The starting design is a 66-residue minibinder whose three helices sit against a mostly helical stretch at the N-terminus of its target, an acyltransferase from Bacteroidales (possibly just one domain of it).

Target: MNRILFYLLRLLAFISRSICAKWYMPLIMKAHKRVGVEFIGAPEYIHYDAFLDANPGNGGRLVIGNGCVISTKTVILTHDWSFLIGMRAINAEDIGFNDMAFKSVTIGEHSFIGAGAIVLPGTKIGKYCIIGAGAVIKGNIEDYSIMIGNPAKKYADVREWGEHLISKYDR

Starting design: SDSDELKRKVKFVIAASAIFKEMIAEEMAKNGPDSEDVKELLEVFRDFMEVVMPDGGIKELLDELQ

Backbone model:
């Protein structure tokens, strides 16, 4: 039932944009809540094709902070079944699987997830972060980080970049 | 116009409500009114209406169409 209701609400949210644009974000939020995504406050924007994988019943929670932007073709994962193959390779396939396979993701307030970025299980993104397009993110990302590449590395501090932008255009 | 915009909003709400009502009726007939699936459908229908019904004029126009 929850997957059917997710798709129904997402379809209604998509259609609603041409009718009353202000209906989009509340409806898309409710769709993602049906499949276990947790929100603190309200996101600024989530593109309708973003893949937000939440597994709260298995210990893979997805928590998205207030004011976040989640761009087109993003993938946020809270599970990884490749651990099954690893355990099979050493003949330990009957071990308690959930602790290895499911890990939570948190995204701090006012963070931007760039188009096509992949956020891996167990990632904690701080507040005011910018995740570059196509970046592959894993681990703890401190507040105000600009992250680019695969594997993603800190490129700059968001605040320093902001000061640079102002100085460049104010002249 | 404002009248045309309101008519499109009302038509969308009526169409979406008809979908929810049909799904609820089918599920009630299959699994009874106390099933978890009926409760989930009712909850989502309420959530949808909470988003769209505060828009001014929609409730009044729906009442006129009764």
């Amino acid at each position: 039932m929850n997957r059917i209701l997710f798709y129904l609400l997402r379809l209604l949210a998509f259609i609603s944009r041409s009718i009353c644009a202000k209906w989009y974000m509340p409806l898309i939020m409710k769709a993602h809540k049906r499949v276990g995504v947790e929100f603190i406050g309200a996101p600024e924007y989530i593109h309708y094709d973003a893949f937000l994988d939440a597994n709260p019943g298995n210990g893979g929670r997805l928590v998205i902070g207030n004011g976040c932007v989640i761009s087109t073709k993003t993938v946020i994962l809270t599970h990884d079944w490749s651990f099954l193959i690893g355990m099979r390779a050493i003949n330990a396939e009957d071990i308690g699987f959930n602790d290895m396979a499911f890990k939570s993701v948190t995204i701090g307030e006012h963070s931007f997830i760039g188009a096509g970025a992949i956020v891996l299980p167990g990632t904690k993104i701080g507040k005011y972060c910018i995740i570059g397009a196509g970046a592959v993110i894993k681990g703890n990302i401190e507040d105000y980080s600009i992250m680019i590449g695969n594997p993603a590395k800190k490129y700059a501090d968001v605040r320093e970049w902001g000061e640079h932008l102002i100085s460049k255009y104010d002249r | 116009s404002d009248s045309d915009e309101l008519k499109r909003k009302v038509k969308f709400v009526i169409a979406a409500s008809a979908i929810f009502k049909e799904m609820i009726a089918e599920e009630m007939a299959k699994n009874g009114p106390d099933s978890e699936d009926v409760k989930e459908l009712l909850e989502v229908f309420r959530d949808f209406m909470e988003v769209v019904m505060p828009d001014g004029g929609i409730k009044e126009l729906l009442d006129e169409l009764q």

From the binder's first helix, Phe12 lies among the target's Leu12, Ile15, Ser16, Ile19 and Trp23. The second helix runs from the target's Met1 and Leu5 to its Pro26 and Leu27, forming salt bridges with Lys30 and Arg34. The third reaches the target's Trp23 through Ile58.

All structures and outcomes here are computed, not measured: a shift in binding reflects how a structure prediction model rates each mutant's interface. Each mutant makes its changes to the best design so far, called the reference, and is compared with it.

Q: What does R8K+E27Y+V51A do to the starting design?

A: It is predicted to bind far worse. Val51 fits against the target's Trp23, Pro26, Leu27 and Lys30, whereas alanine only grazes the first three. Lys8 stays as marginal as arginine was, and Tyr27 gains contact with the target's Met1. Lost packing at position 51 is a plausible cause, though it is not tested alone.

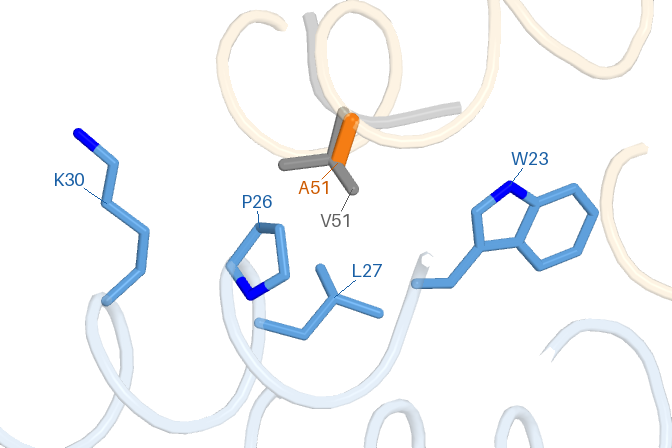
V51A beside the target's Trp23, Pro26, Leu27 and Lys30, with the old side chain gray, the new one orange and target residues blue. These views use one predicted model apiece and draw its polar contacts as dashes; the text counts only contacts that most of the models share.

Q: How does E40R+L41E+D55S fare?

A: This combination is expected to hurt. Arg40 loosens glutamate's contact with the target's Met1 and brings positive charge near its Arg34. Glu41 still meets the target's Met1 and Leu5, but places a charge on hydrophobic surface. Ser55 gives up the salt bridge to the target's Lys22. Any of these could outweigh the gains elsewhere, including a bridge from binder Glu50 to target Lys30.

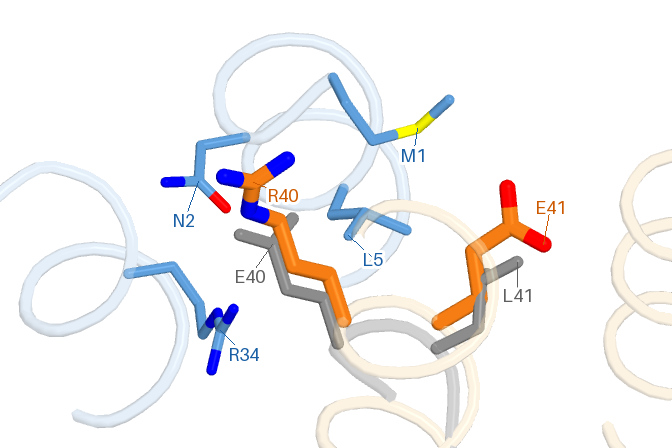
E40R+L41E near the target's Met1, Asn2, Leu5 and Arg34.

Q: What happens with V44L alone?

A: The mutant scores far below the reference. Leucine meets the same target residues as valine, Leu5, Leu9 and Arg34, but the binder's Glu40 and Leu41 lose their hold on Met1. The longer side chain probably wedges this end of the helix away from the target.

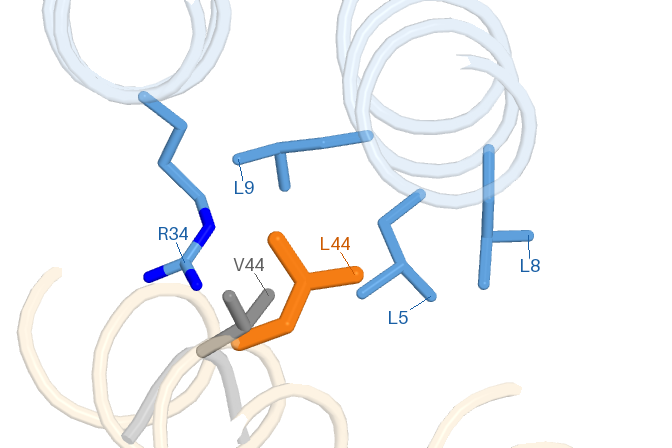
V44L among the target's Leu5, Leu8, Leu9 and Arg34.

Q: And L41I?

A: It is predicted to bind better and becomes the reference. Isoleucine keeps leucine's contacts with the target's Met1 and Leu5. Elsewhere, binder Ile19 reaches target Leu8, and binder Glu50 pairs with target Lys30. Branching closer to the backbone may let the helices settle more snugly.

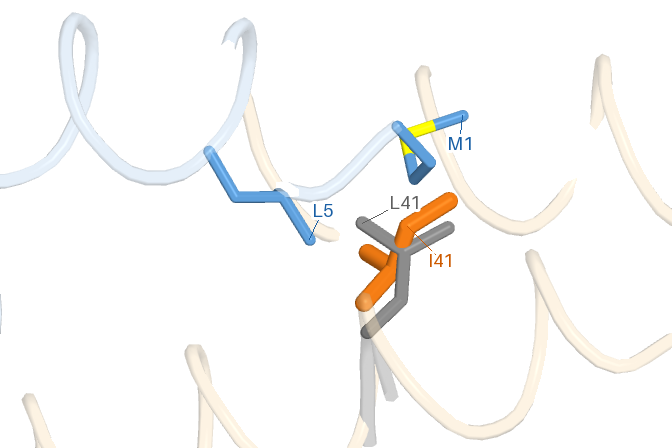
L41I next to the target's Met1 and Leu5.

Q: Where does M23T+V51L+D55I land?

A: It lands below the reference in predicted binding. Thr23 loses methionine's faint contacts with the target's N-terminal end. Leu51 keeps the target's Trp23, Pro26 and Leu27 but misses Lys30, while Ile55 drops the Lys22 salt bridge and only brushes Trp23. The bridge to target Arg34 passes from binder Glu43 to Glu40, and Glu50 loses its own, so weaker charge pairing may contribute.

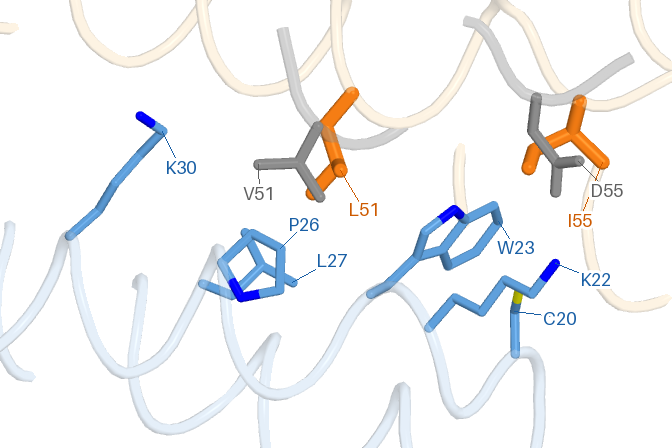
V51L+D55I with the target's Lys22, Trp23, Pro26, Leu27 and Lys30.

Q: What comes of D37F+F48W+V52K?

A: It is expected to hurt badly, and the model cannot place the binder reliably. In the reference, Asp37 touches the target's Met1, Phe48 lies against its Leu12 and Leu27, and Val52 meets its Trp23. Tryptophan might crowd the leucines and lysine might suit the aromatic ring less well, but no trustworthy new contacts are available to check either idea.

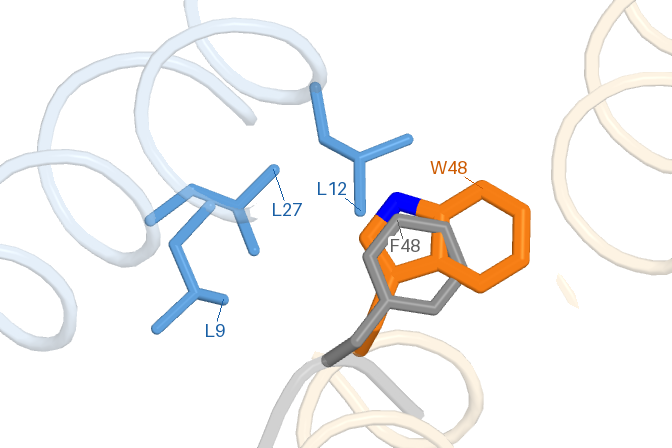
F48W beside the target's Leu9, Leu12 and Leu27.

Q: What is the effect of D37N+E40N+V52P?

A: These changes are predicted to destabilize the complex greatly. Asn37 keeps the target's Met1, Asn40 barely reaches it, and Pro52 still meets the target's Trp23. However, binder Asp47 loses its bridge to Lys30, and binder Ile58 leaves Trp23. Proline cannot donate a backbone hydrogen bond, so a distorted helix could explain these more distant losses.

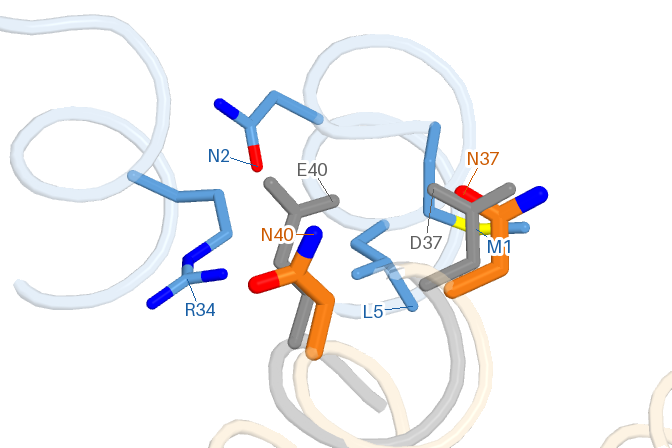
D37N+E40N near the target's Met1, Asn2, Leu5 and Arg34.

Q: What does D37N do by itself?

A: Predicted binding is about the same, and the reference stays. Asparagine touches the target's Met1 just as aspartate does, so the charge seems dispensable. That points to E40N, V52P or the combination as the source of the previous drop.

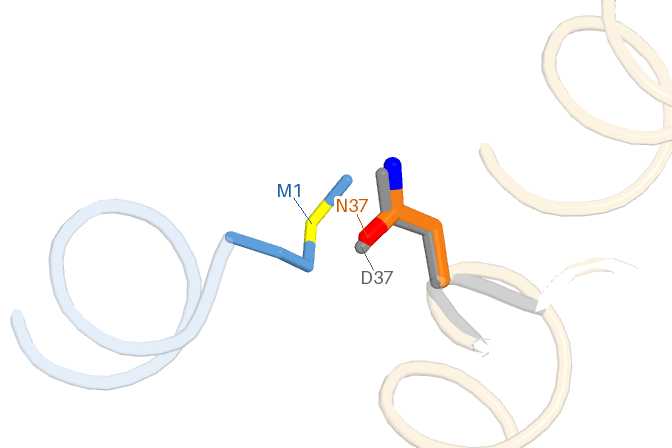
D37N next to the target's Met1.

Q: How about M23R+E40Q+F48V?

A: It is predicted to bind worse. Arg23 remains peripheral and Gln40 keeps the target's Met1. Val48 holds the target's Leu27 but falls short of Leu12, which binder Ala16 also loses. Both salt bridges to the target's Lys30 disappear. Removing the phenyl ring likely leaves a hydrophobic gap, although the other changes may share the blame.

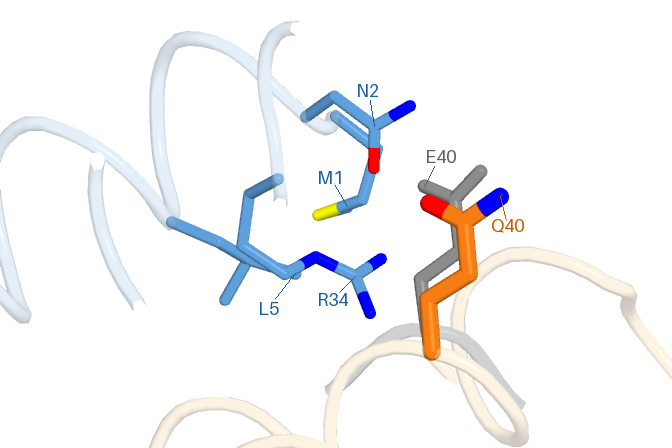
E40Q near the target's Met1, Asn2, Leu5 and Arg34.

Q: What follows from F12R+I41A+D55Y?

A: The mutant scores far below the reference, with no dependable binding arrangement. Arginine puts a charge where Phe12 covers a largely hydrophobic patch, alanine shortens the side chain facing target Met1 and Leu5, and tyrosine removes the charge paired with target Lys22. Each could plausibly cost something.

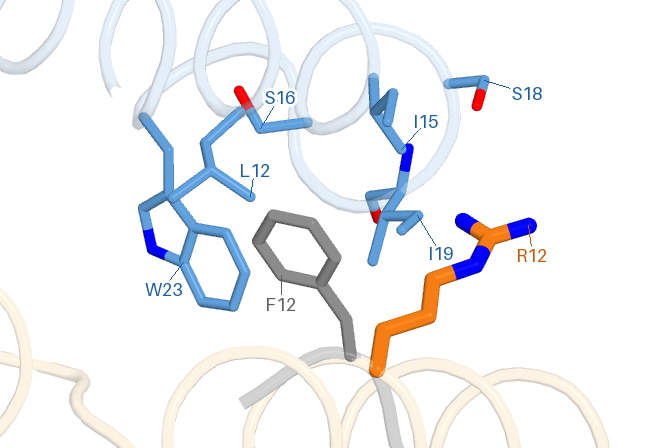
F12R, laid onto the reference's pose, with the target's Leu12, Ile15, Ser16, Ile19 and Trp23.

Q: What about M53T?

A: The prediction is essentially unchanged, and the change is not kept. Neither methionine nor threonine makes lasting contact with the target, which probably explains the indifference.

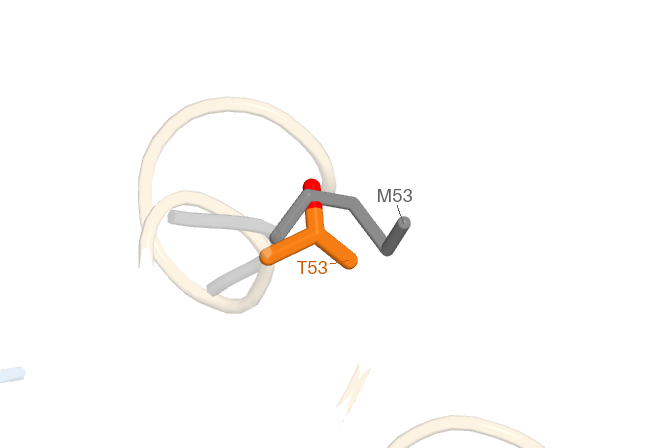
M53T, with no target residue close enough to be drawn.

Q: How does E22A+E40D+V44A compare?

A: It is predicted to stabilize the complex, and all three changes are carried forward. Binder position 22 stays off the interface. Asp40 trades glutamate's contact with the target's Met1 for a salt bridge to its Arg34. Ala44 keeps only the target's Leu5, letting go of Leu9 and Arg34. Together with V44L, this suggests that a small residue lets the helix approach closely, but the credit cannot be divided.

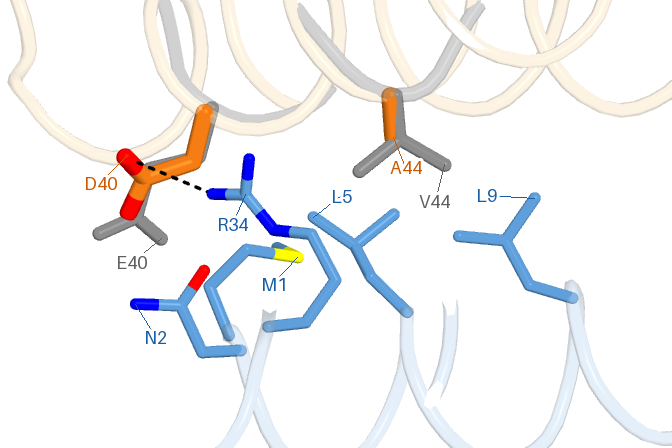
E40D+V44A with the target's Met1, Leu5, Leu9 and Arg34.

Q: What does D40V+V51W+D55M do?

A: The model predicts much worse binding. Val40 exchanges the bridge to target Arg34 for contact with Met1. Trp51 adds the target's Lys30 to valine's contacts, and Met55 reaches its Trp23, where aspartate now has no steady partner. Binder Phe12 gains Leu27, but Phe20 loses Leu12, Ile41 loses Leu5 and Asp47 loses its packing against Lys30. The added bulk may tilt the binder out of its fit.

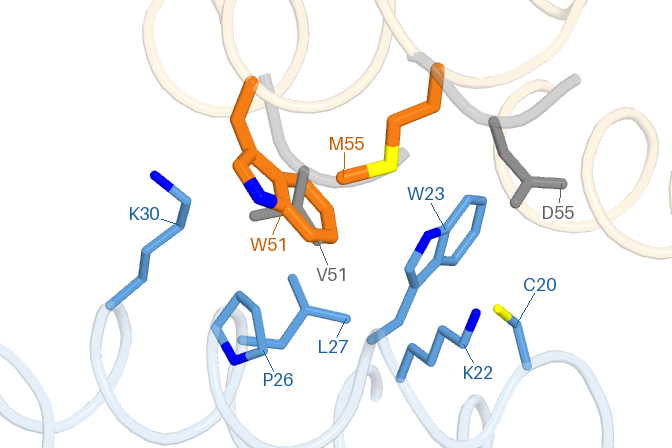
V51W+D55M beside the target's Trp23, Pro26, Leu27 and Lys30.

Q: What is the outcome of K9F+F12I+D40S?

A: A large loss of binding is predicted, and the binder's placement becomes uncertain. Phe9 replaces a flexible lysine lying along the target's Ile19, Cys20 and Trp23. Ile12 lacks phenylalanine's broad ring, and Ser40 lacks the charge that pairs with target Arg34. Both mutants that replace Phe12 lose a clear pose, which suggests an anchoring role, though neither isolates it.

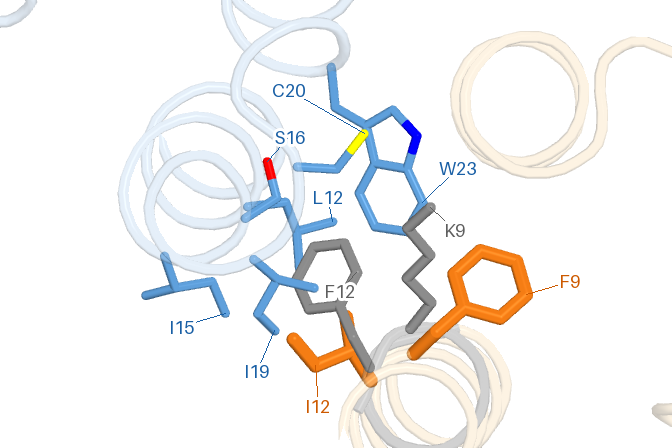
K9F+F12I among the target's Leu12, Ile15, Ser16, Ile19, Cys20 and Trp23.

Q: And P54A+I58V+L61A?

A: This set is expected to help and becomes the reference. Positions 54 and 61 have no regular target contact before or after. Val58 keeps isoleucine's contact with the target's Trp23, and binder Val13 now joins it. Replacing proline and trimming two side chains may let the binder close around that ring, though the contacts reveal little about which change matters.

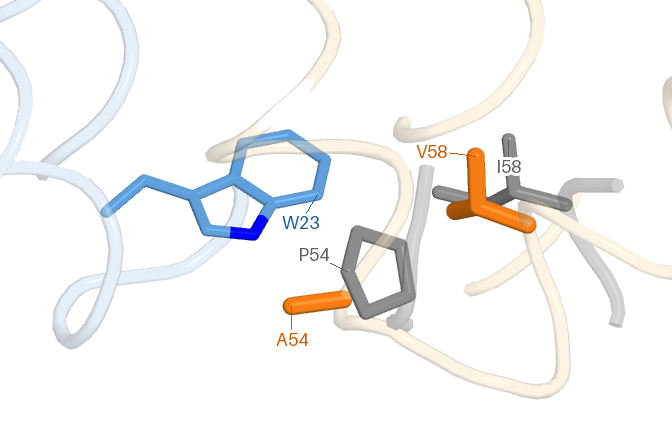
P54A+I58V with the target's Trp23.

Q: What does I19L do?

A: It scores about level with the reference, which stays. Leucine meets the target's Leu8 as isoleucine does, and binder Met23 gains contact there too, without any clear predicted benefit.

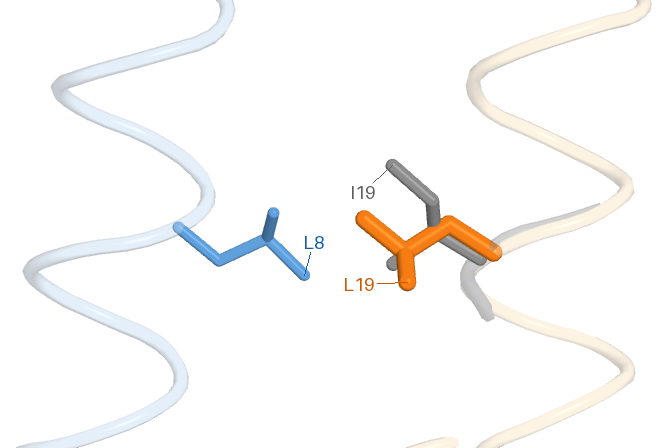
I19L next to the target's Leu8.

The best design overall therefore carries E22A+E40D+L41I+V44A+P54A+I58V+L61A. It is predicted to bind far better than the start, with a confidently modelled interface.

Final design: SDSDELKRKVKFVIAASAIFKAMIAEEMAKNGPDSEDVKDILEAFRDFMEVVMADGGVKEALDELQ

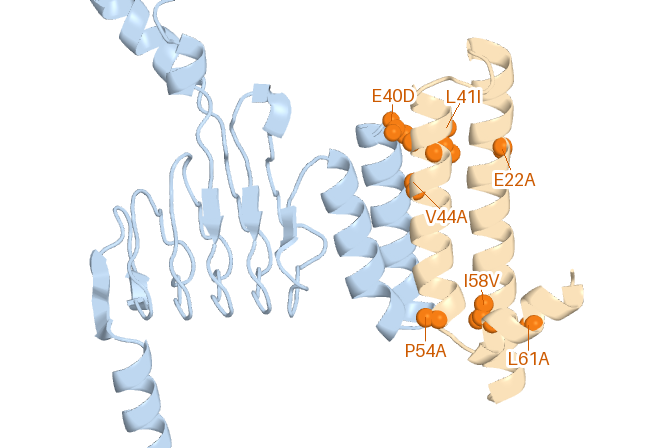
The whole final complex, with the target pale blue, the binder pale orange and side chains that differ from the start as orange spheres.

The predictions favor a binder that covers this target's hydrophobic face with closely fitted side chains. Phe12, Phe20 and Phe48 lie around the target's Leu12, while Lys9, Phe12 and valines at 13, 51, 52 and 58 surround its Trp23. Near the target's Met1 and Leu5, they favor isoleucine at 41 and a small residue at 44. Acidic side chains suit the positive edge, with binder Asp40 and Glu43 facing target Arg34, and Asp47 and Glu50 facing Lys30. Binder positions 19, 37 and 53 tolerate the changes tried there alone.

The clearest thing to avoid is extra bulk at 44. On the weaker evidence of combined changes, the predictions also disfavor replacing Phe12, Phe48 or Val51, putting charge at 41, removing the acid at 40, and introducing proline at 52.